# Reshaping a nanobody against a DUF1670 domain-containing protein

The starting design is a 113-residue nanobody that sits against a largely helical patch of a DUF1670 domain-containing protein from Bacillota, using its framework as well as its three CDR loops.

Target sequence, possibly one domain of the protein: MNQVFRKHGAPGLYHDIGPSISHKAWIVSIYLEYKTYSEIARTTRHSTTSIKRYIMDFARVVLCIQKGLSLTETAHIAGISERLAREYAGLYLRYNTPEHAERLQDLITKASRNVAGQEQKGGLAVS

Starting nanobody: QVQLQESGGGLVQAGGSLRLSCAASGNTDSIEIMGWYRQAPGKEREFVAAITREGHTAYADSVKGRFTISRDNAKNTVYLQMNSLKPEDTAVYYCASDLGSYWGQGTQVTVSS

Here is the predicted structure of the unmutated complex.
Amino acid sequence: MNQVFRKHGAPGLYHDIGPSISHKAWIVSIYLEYKTYSEIARTTRHSTTSIKRYIMDFARVVLCIQKGLSLTETAHIAGISERLAREYAGLYLRYNTPEHAERLQDLITKASRNVAGQEQKGGLAVS
Amino acid sequence: QVQLQESGGGLVQAGGSLRLSCAASGNTDSIEIMGWYRQAPGKEREFVAAITREGHTAYADSVKGRFTISRDNAKNTVYLQMNSLKPEDTAVYYCASDLGSYWGQGTQVTVSS
Repeated sequence: MNQVFRKHGAPGLYHDIGPSISHKAWIVSIYLEYKTYSEIARTTRHSTTSIKRYIMDFARVVLCIQKGLSLTETAHIAGISERLAREYAGLYLRYNTPEHAERLQDLITKASRNVAGQEQKGGLAVS
Repeated sequence: QVQLQESGGGLVQAGGSLRLSCAASGNTDSIEIMGWYRQAPGKEREFVAAITREGHTAYADSVKGRFTISRDNAKNTVYLQMNSLKPEDTAVYYCASDLGSYWGQGTQVTVSS
């Protein structure tokens, strides 16, 4: 219970996150609670560029889970460690509720578009 | 380090029910997420359902409302209750820990029309 109440507190204490959640997973959880990028940046002292990257990595993990990919495949596709991919999977299951459905679907949709766009750009890229 | 053993598969008529079980043994204290995946012949493996140690769940859209995942942490066992089964649910069902860190051997579910 104390960990939930500290989401909005002083995030500078990495060891206070505990073994089940990293600072990246903590940032994603704040986003899933419908905070804006600006609010998250102020609270966590991370740039909006980093926050957007963490959120997109999370969305890619969700897409991989929905497609039935293994943890190793998921981590590789998302470009993150297996430990972080597992943490993101836990967040997905925790926030897969009616209250959070709108935000989850929005980020999944955005991640699907980015994968499609990258495939098109990859076919036309400098190489 | 972790072994997963599925049971409960079989042949069932459409509209019927089956309950799958997966018992975990070995170094089970580290398992955060237990789940089920399935693979039909000629198709890629797909996600079915997962559950955290705390009881949070997720389901594939194709099974939502018909399948229920549950977990007994004391027995290190996860269950998949499958109701209103359809021929398209026919597949080998695999238990997985932490999204596939460890996999069971699979159990066949066949739904006849």

Numbering is sequential along each chain and follows no antibody scheme. All structures and binding outcomes here come from computation, and none from measurement.

In the nanobody's framework, Y37 rests on target G68, F47 lies against target I65 and Q66, and R45 hydrogen-bonds to the G68 backbone while forming a salt bridge with target E73. In CDR1, I33 touches target A89. CDR2 gathers A50, T52, H56 and A58 around target L93. In CDR3, D98 pairs with target R86, and L99 nestles among target I65, L71 and A89.

Each round alters the baseline, the best design so far. Substitutions carry forward only when they improve on it.

## Round 1: A58I

Problem: What does the larger side chain of A58I do in CDR2?

Solution: Predicted binding is much weaker. A58 lies against target Y92 and L93, whereas the variant has no reliable pose. Isoleucine seems chemically suited to these hydrophobic neighbours, so the contacts do not explain the loss.

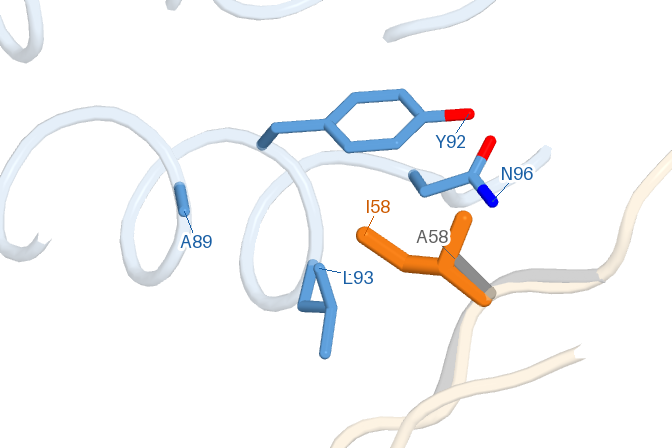
A58I laid onto the earlier pose, with the old side chain gray, the new one orange, and target A89, Y92, L93 and N96 blue. These views use one predicted model apiece and draw its polar contacts as dashes; the text counts only contacts that most of the models share.

## Round 2: A50F/A58I

Problem: What if two CDR2 alanines grow together, as A50F/A58I?

Solution: Predicted affinity is higher, and the pair enters the baseline. Position 50 trades target L93 for I65, while I58 keeps alanine's partners, target Y92 and L93. Framework Y37 gains a hydrogen bond to the backbone of target L69. Since A58I alone does badly, its effect appears to depend on F50, perhaps because together they form a better-fitting hydrophobic surface.

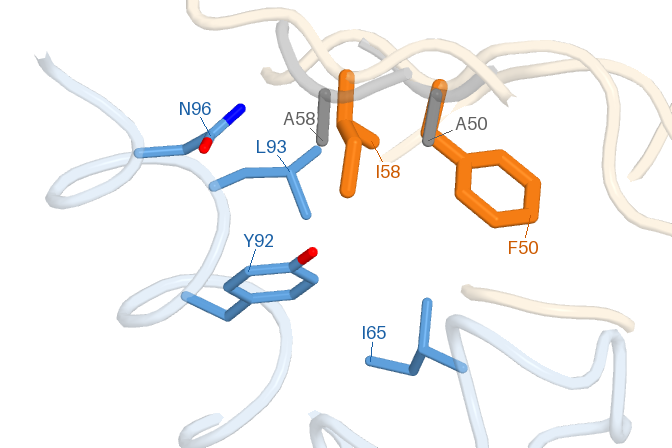
A50F/A58I with target I65, Y92, L93 and N96.

## Round 3: I33A

Problem: How does trimming a CDR1 side chain with I33A affect the design?

Solution: The modelled interaction gets far weaker. I33 rests on target A89, and with alanine no dependable pose emerges. Such a small target residue probably needs a longer partner to reach it.

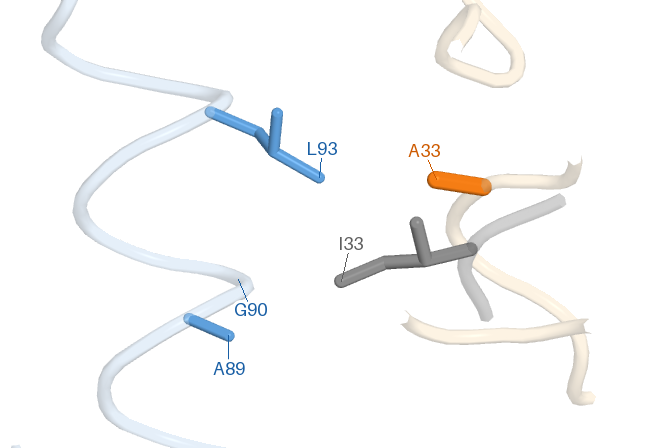
I33A with target A89, G90 and L93.

## Round 4: T57D/S101L

Problem: What follows from T57D/S101L, which adds an acid to CDR2 and a leucine to CDR3?

Solution: The variant is predicted to bind much more weakly. T57 makes a backbone hydrogen bond to target N96, but D57 only grazes N96 and L93. S101 brushes target L71 and R86, and L101 brushes just R86. Neither substitution can be singled out as the cause.

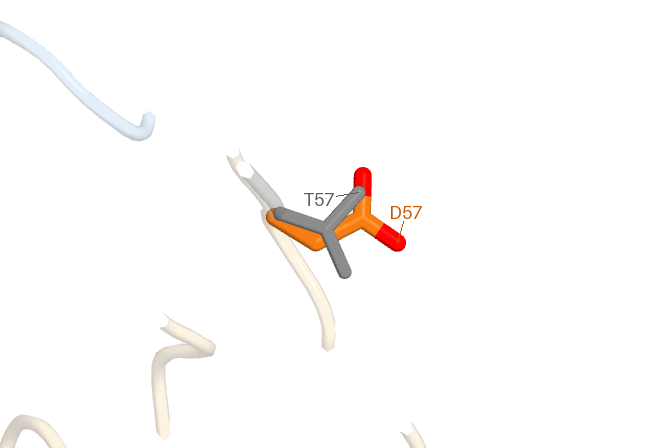
T57D, with no target residue near enough to draw.

## Round 5: H56F/L99I

Problem: How does H56F/L99I fare, with a nonpolar ring in CDR2 and a leucine isomer in CDR3?

Solution: Predicted affinity is far lower, and the pose becomes uncertain. In the baseline, H56 lies on target L93 and R94, while L99 contacts target I65, L71 and A89 and shares a backbone hydrogen bond with L71. Branching nearer the backbone could disturb that fit, though losing histidine's polarity could also matter.

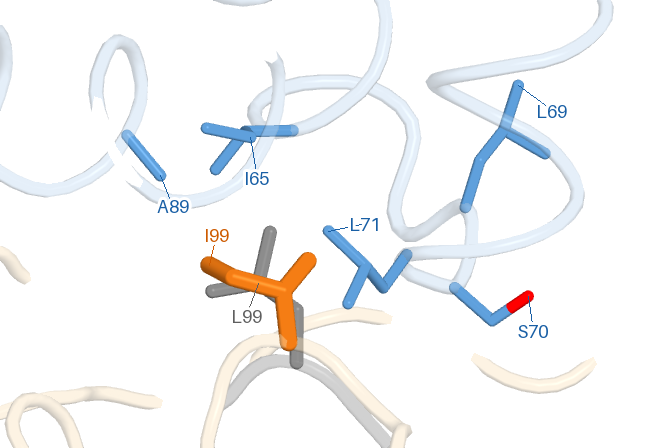
L99I laid onto the earlier pose, with target I65, L69, S70, L71 and A89.

## Round 6: I58M/L99E

Problem: What comes of the flexible methionine and charged glutamate of I58M/L99E?

Solution: Predicted binding is much weaker. I58 and L99 both occupy hydrophobic sites, and their replacements yield no trustworthy pose. Burying a charge between target I65 and L71 is a likely cost, but methionine's share is unknown.

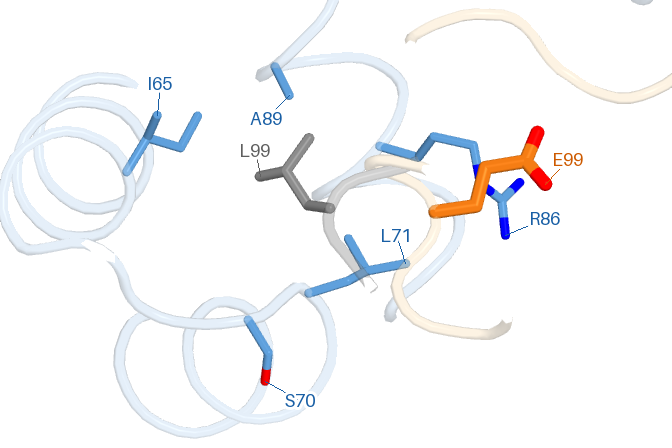
L99E laid onto the earlier pose, with target I65, S70, L71, R86 and A89.

## Round 7: E54Q

Problem: What happens when E54Q neutralizes a CDR2 charge?

Solution: The modelled interaction gets much weaker, with no settled pose. E54 has no consistent target contact in this baseline, so direct contacts offer no explanation. Attraction to nearby target R94 is one possibility.

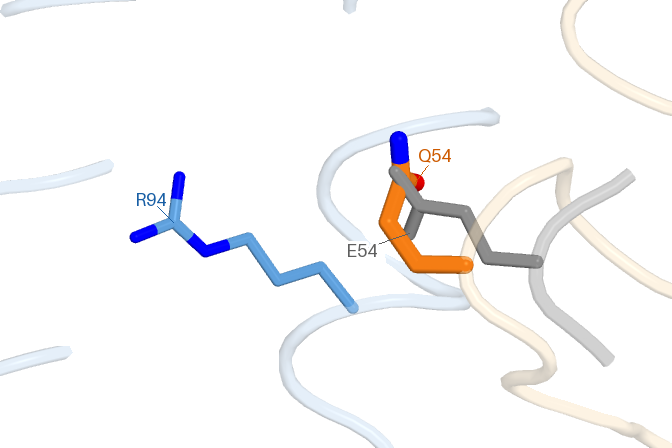
E54Q with target R94.

## Round 8: I58H

Problem: How does CDR2 respond to the polar ring of I58H?

Solution: Predicted affinity is far lower. Isoleucine sits against target Y92 and L93, whereas the histidine variant cannot be placed reliably. A flat, polar ring may match that surface poorly.

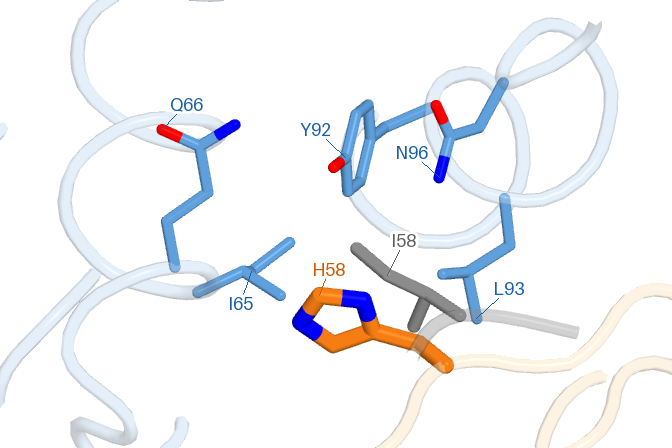
I58H with target I65, Q66, Y92, L93 and N96.

## Round 9: I58A

Problem: What if I58A restores the original alanine while F50 stays?

Solution: The nanobody is predicted to bind more weakly. Alanine still touches target Y92 and L93, presumably over less area. This isolates a benefit from I58 when F50 is present, the opposite of its effect in the starting design.

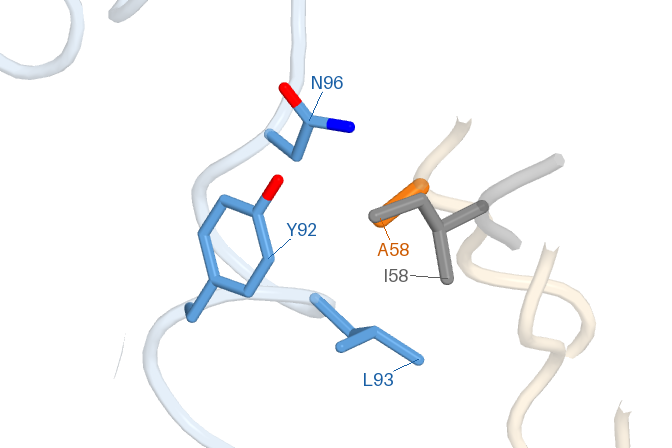
I58A with target Y92, L93 and N96.

## Round 10: T57H

Problem: What does T57H do at the neighbouring CDR2 position?

Solution: Predicted binding is stronger, so the baseline becomes A50F/T57H/A58I. The backbone hydrogen bond from T57 to target N96 disappears, and H57 only skims target L93 and N96. These contacts do not account for the gain.

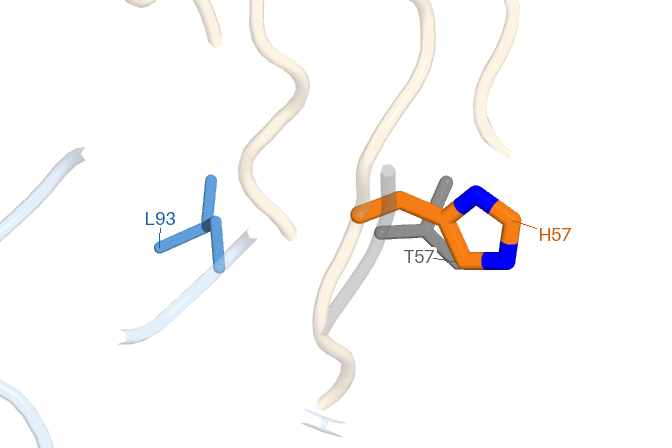
T57H with target L93.

## Round 11: T52N

Problem: How does T52N, which puts an amide into CDR2, change things?

Solution: The modelled interaction gets stronger, and T52N joins the baseline. T52 presses on target L93, which N52 hardly reaches. Elsewhere, I33 gains contact with L93, and H57 forms a backbone hydrogen bond to target N96. F47 and F50 come away from target I65, and D98 stops packing against target R86. The benefit may lie in this wider resettling of the interface.

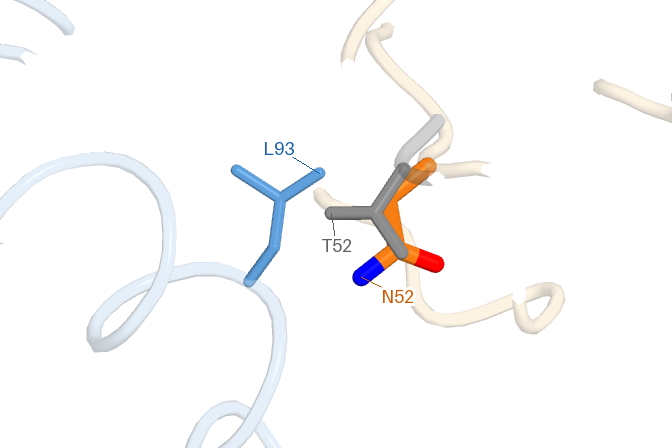
T52N with target L93.

## Round 12: I58A

Problem: What does I58A do now that the nanobody carries N52 and H57?

Solution: Predicted affinity is much lower. I58 now spans target Y92, L93 and N96, but alanine reaches only Y92. F50 regains target I65 without making up the difference. Isoleucine's broader role may explain why removing it costs more than before.

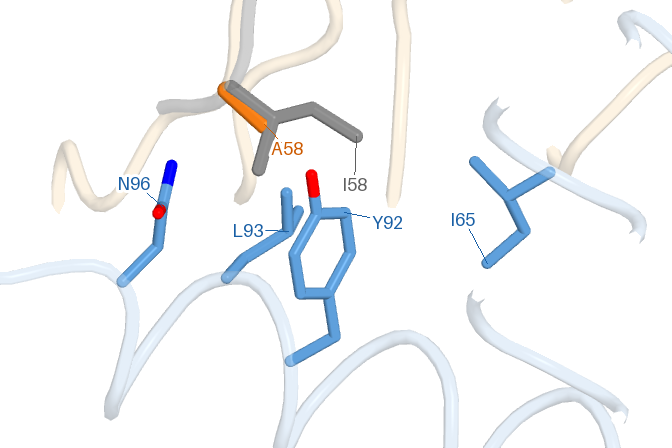
I58A with target I65, Y92, L93 and N96.

## Round 13: H56S

Problem: What results when H56S swaps a CDR2 ring for a small hydroxyl side chain?

Solution: Predicted binding is weaker. Histidine contacts both L93 and R94 on the target, while serine keeps only L93. It is probably too short to span them.

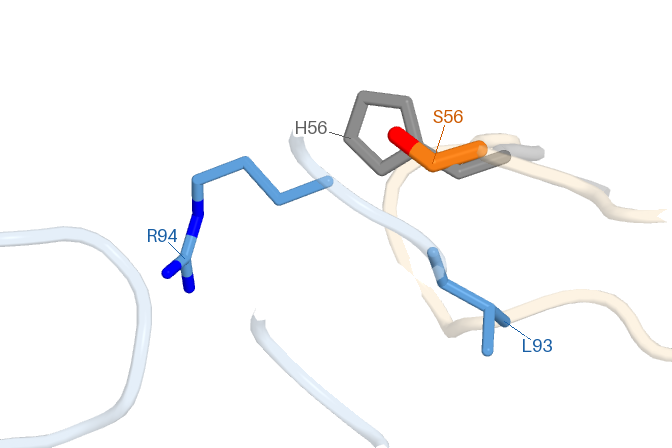
H56S with target L93 and R94.

## Round 14: H56L

Problem: How does the hydrophobic H56L compare with the baseline?

Solution: It is predicted to bind more weakly. Leucine keeps target R94 but loses L93, although F50 picks up target I65. Together with serine, this suggests that histidine's shape helps it lie across both target residues.

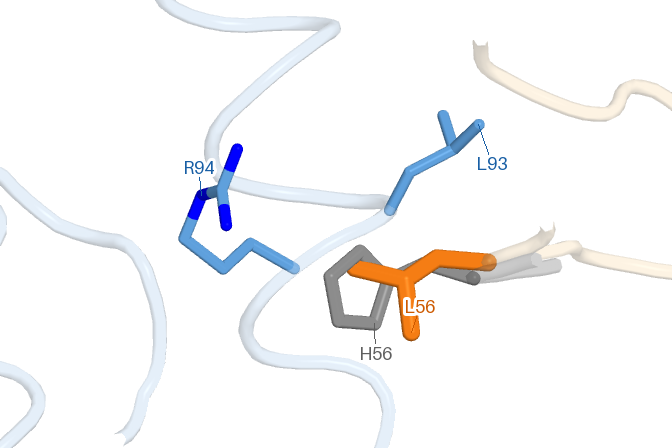
H56L with target L93 and R94.

## Round 15: H56W/L99Y

Problem: What do the larger aromatics of H56W/L99Y bring to CDR2 and CDR3?

Solution: The modelled interaction gets far weaker. The baseline seats H56 on target L93 and R94 and L99 on target I65 and L71, but the variant finds no convincing arrangement. Either ring might crowd its site, and their effects cannot be separated.

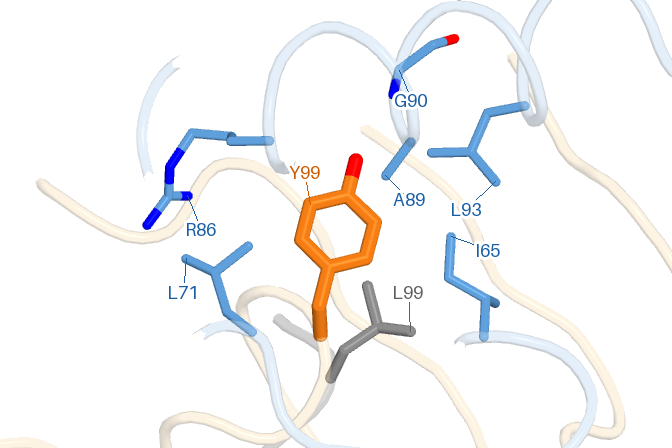
L99Y with target I65, L71, R86, A89, G90 and L93.

## Round 16: I51W/I58T

Problem: What is the effect of replacing two CDR2 isoleucines through I51W/I58T?

Solution: Predicted affinity is much lower. W51, like I51, only brushes target L93. T58 keeps target L93 and N96 and hydrogen-bonds to N96, but loses Y92. H57 gives up its backbone bond to N96, while F50 gains target I65 and L93. Lost packing against Y92 would fit the result of round 12, though tryptophan's bulk may contribute.

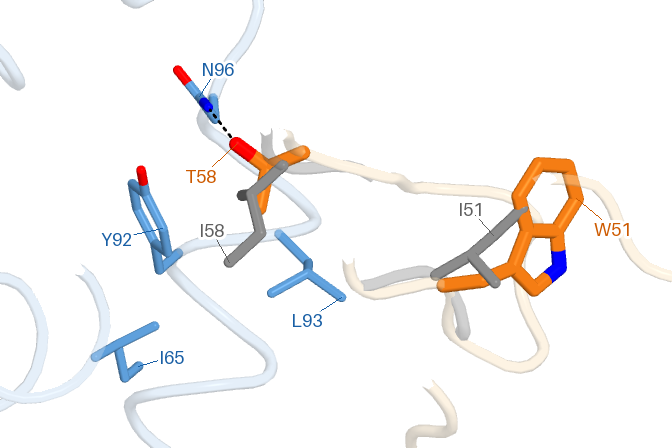
I51W/I58T with target I65, Y92, L93 and N96.

## Round 17: H56R

Problem: How does the long, positive side chain of H56R behave in CDR2?

Solution: Predicted binding is far weaker. Arginine leaves target L93 and lies along R94 and T97. F50 gains target I65 and L99 gains target A89, without rescuing the design. Repulsion from R94 may be why arginine does worse than serine or leucine.

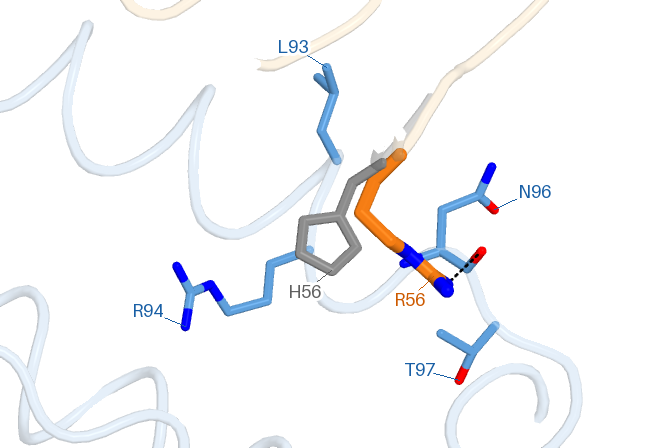
H56R with target L93, R94, N96 and T97.

## Round 18: I33L

Problem: What happens when I33L moves a side-chain branch in CDR1?

Solution: The modelled interaction gets weaker. Isoleucine touches target A89 and L93, whereas leucine holds only L93. As with alanine, the likely shortcoming is a poorer fit to A89, here despite unchanged size.

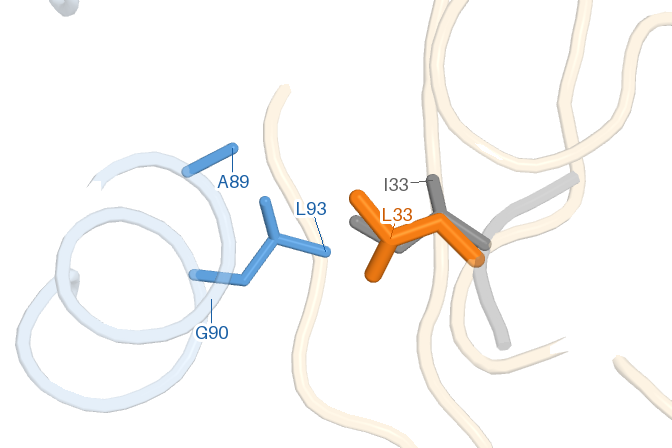
I33L with target A89, G90 and L93.

## Round 19: N52W

Problem: What does the bulky ring of N52W do in CDR2?

Solution: The variant is predicted to bind much more weakly. N52 just grazes target L93, while W52 lies against target L71, R86 and A89 in a different pose. Tryptophan probably cannot fit the earlier arrangement, and it ends up on the patch that CDR3 occupies in the starting design.

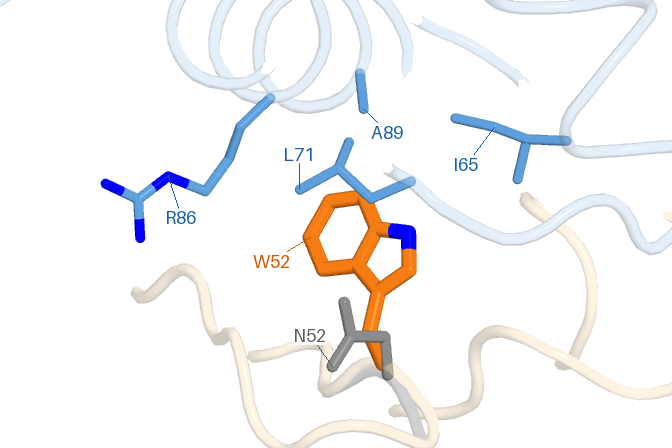
N52W with the old binder laid onto the new pose, beside target I65, L71, R86 and A89.

## The final design: A50F/T52N/T57H/A58I

The best design is the baseline set in round 11. Its predicted binding is much stronger than that of the start, and its interface is modelled with confidence.

Final nanobody: QVQLQESGGGLVQAGGSLRLSCAASGNTDSIEIMGWYRQAPGKEREFVAFINREGHHIYADSVKGRFTISRDNAKNTVYLQMNSLKPEDTAVYYCASDLGSYWGQGTQVTVSS

All four substitutions lie in CDR2. In the final model, nanobody E54 also forms a salt bridge with target R94.

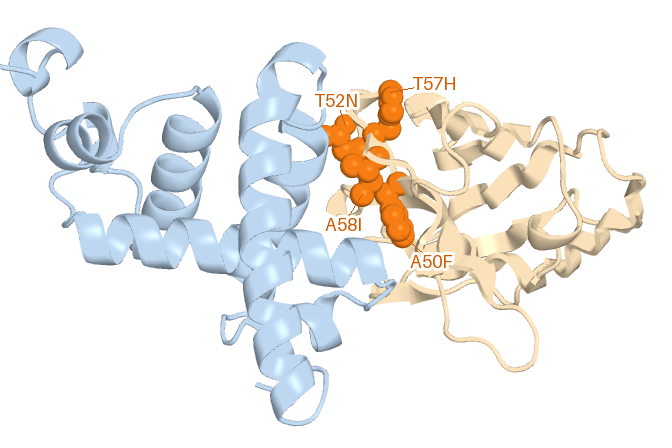
The whole final complex, with the target pale blue, the binder pale orange and the side chains that differ from the start as orange spheres.

## What this target wants from a binder

The predictions favor closely fitted side chains along the target helix from A89 to R94. Nanobody I33 covers target A89 and L93, H56 spans L93 and R94, and I58 lies across Y92, L93 and the adjoining N96. Isoleucine at 58 helps only in designs that also carry F50. An acid at 54 is preferred to its amide. N52 and H57 are favored despite little side-chain contact, with the H57 backbone bonding to target N96.

Around the target's loop at G68, the favored designs keep L99 against target I65 and L71, with a backbone hydrogen bond to L71. Framework Y37 and R45 bond to the loop's backbone, R45 pairs with target E73, and F47 rests on target Q66. These framework residues go unvaried, and L99 changes only alongside other substitutions, so their requirements are less certain.

The predictions disfavor shrinking or rebranching position 33, small or polar residues at 58, replacing histidine at 56 (especially with a positive charge beside target R94), and a bulky ring at 52.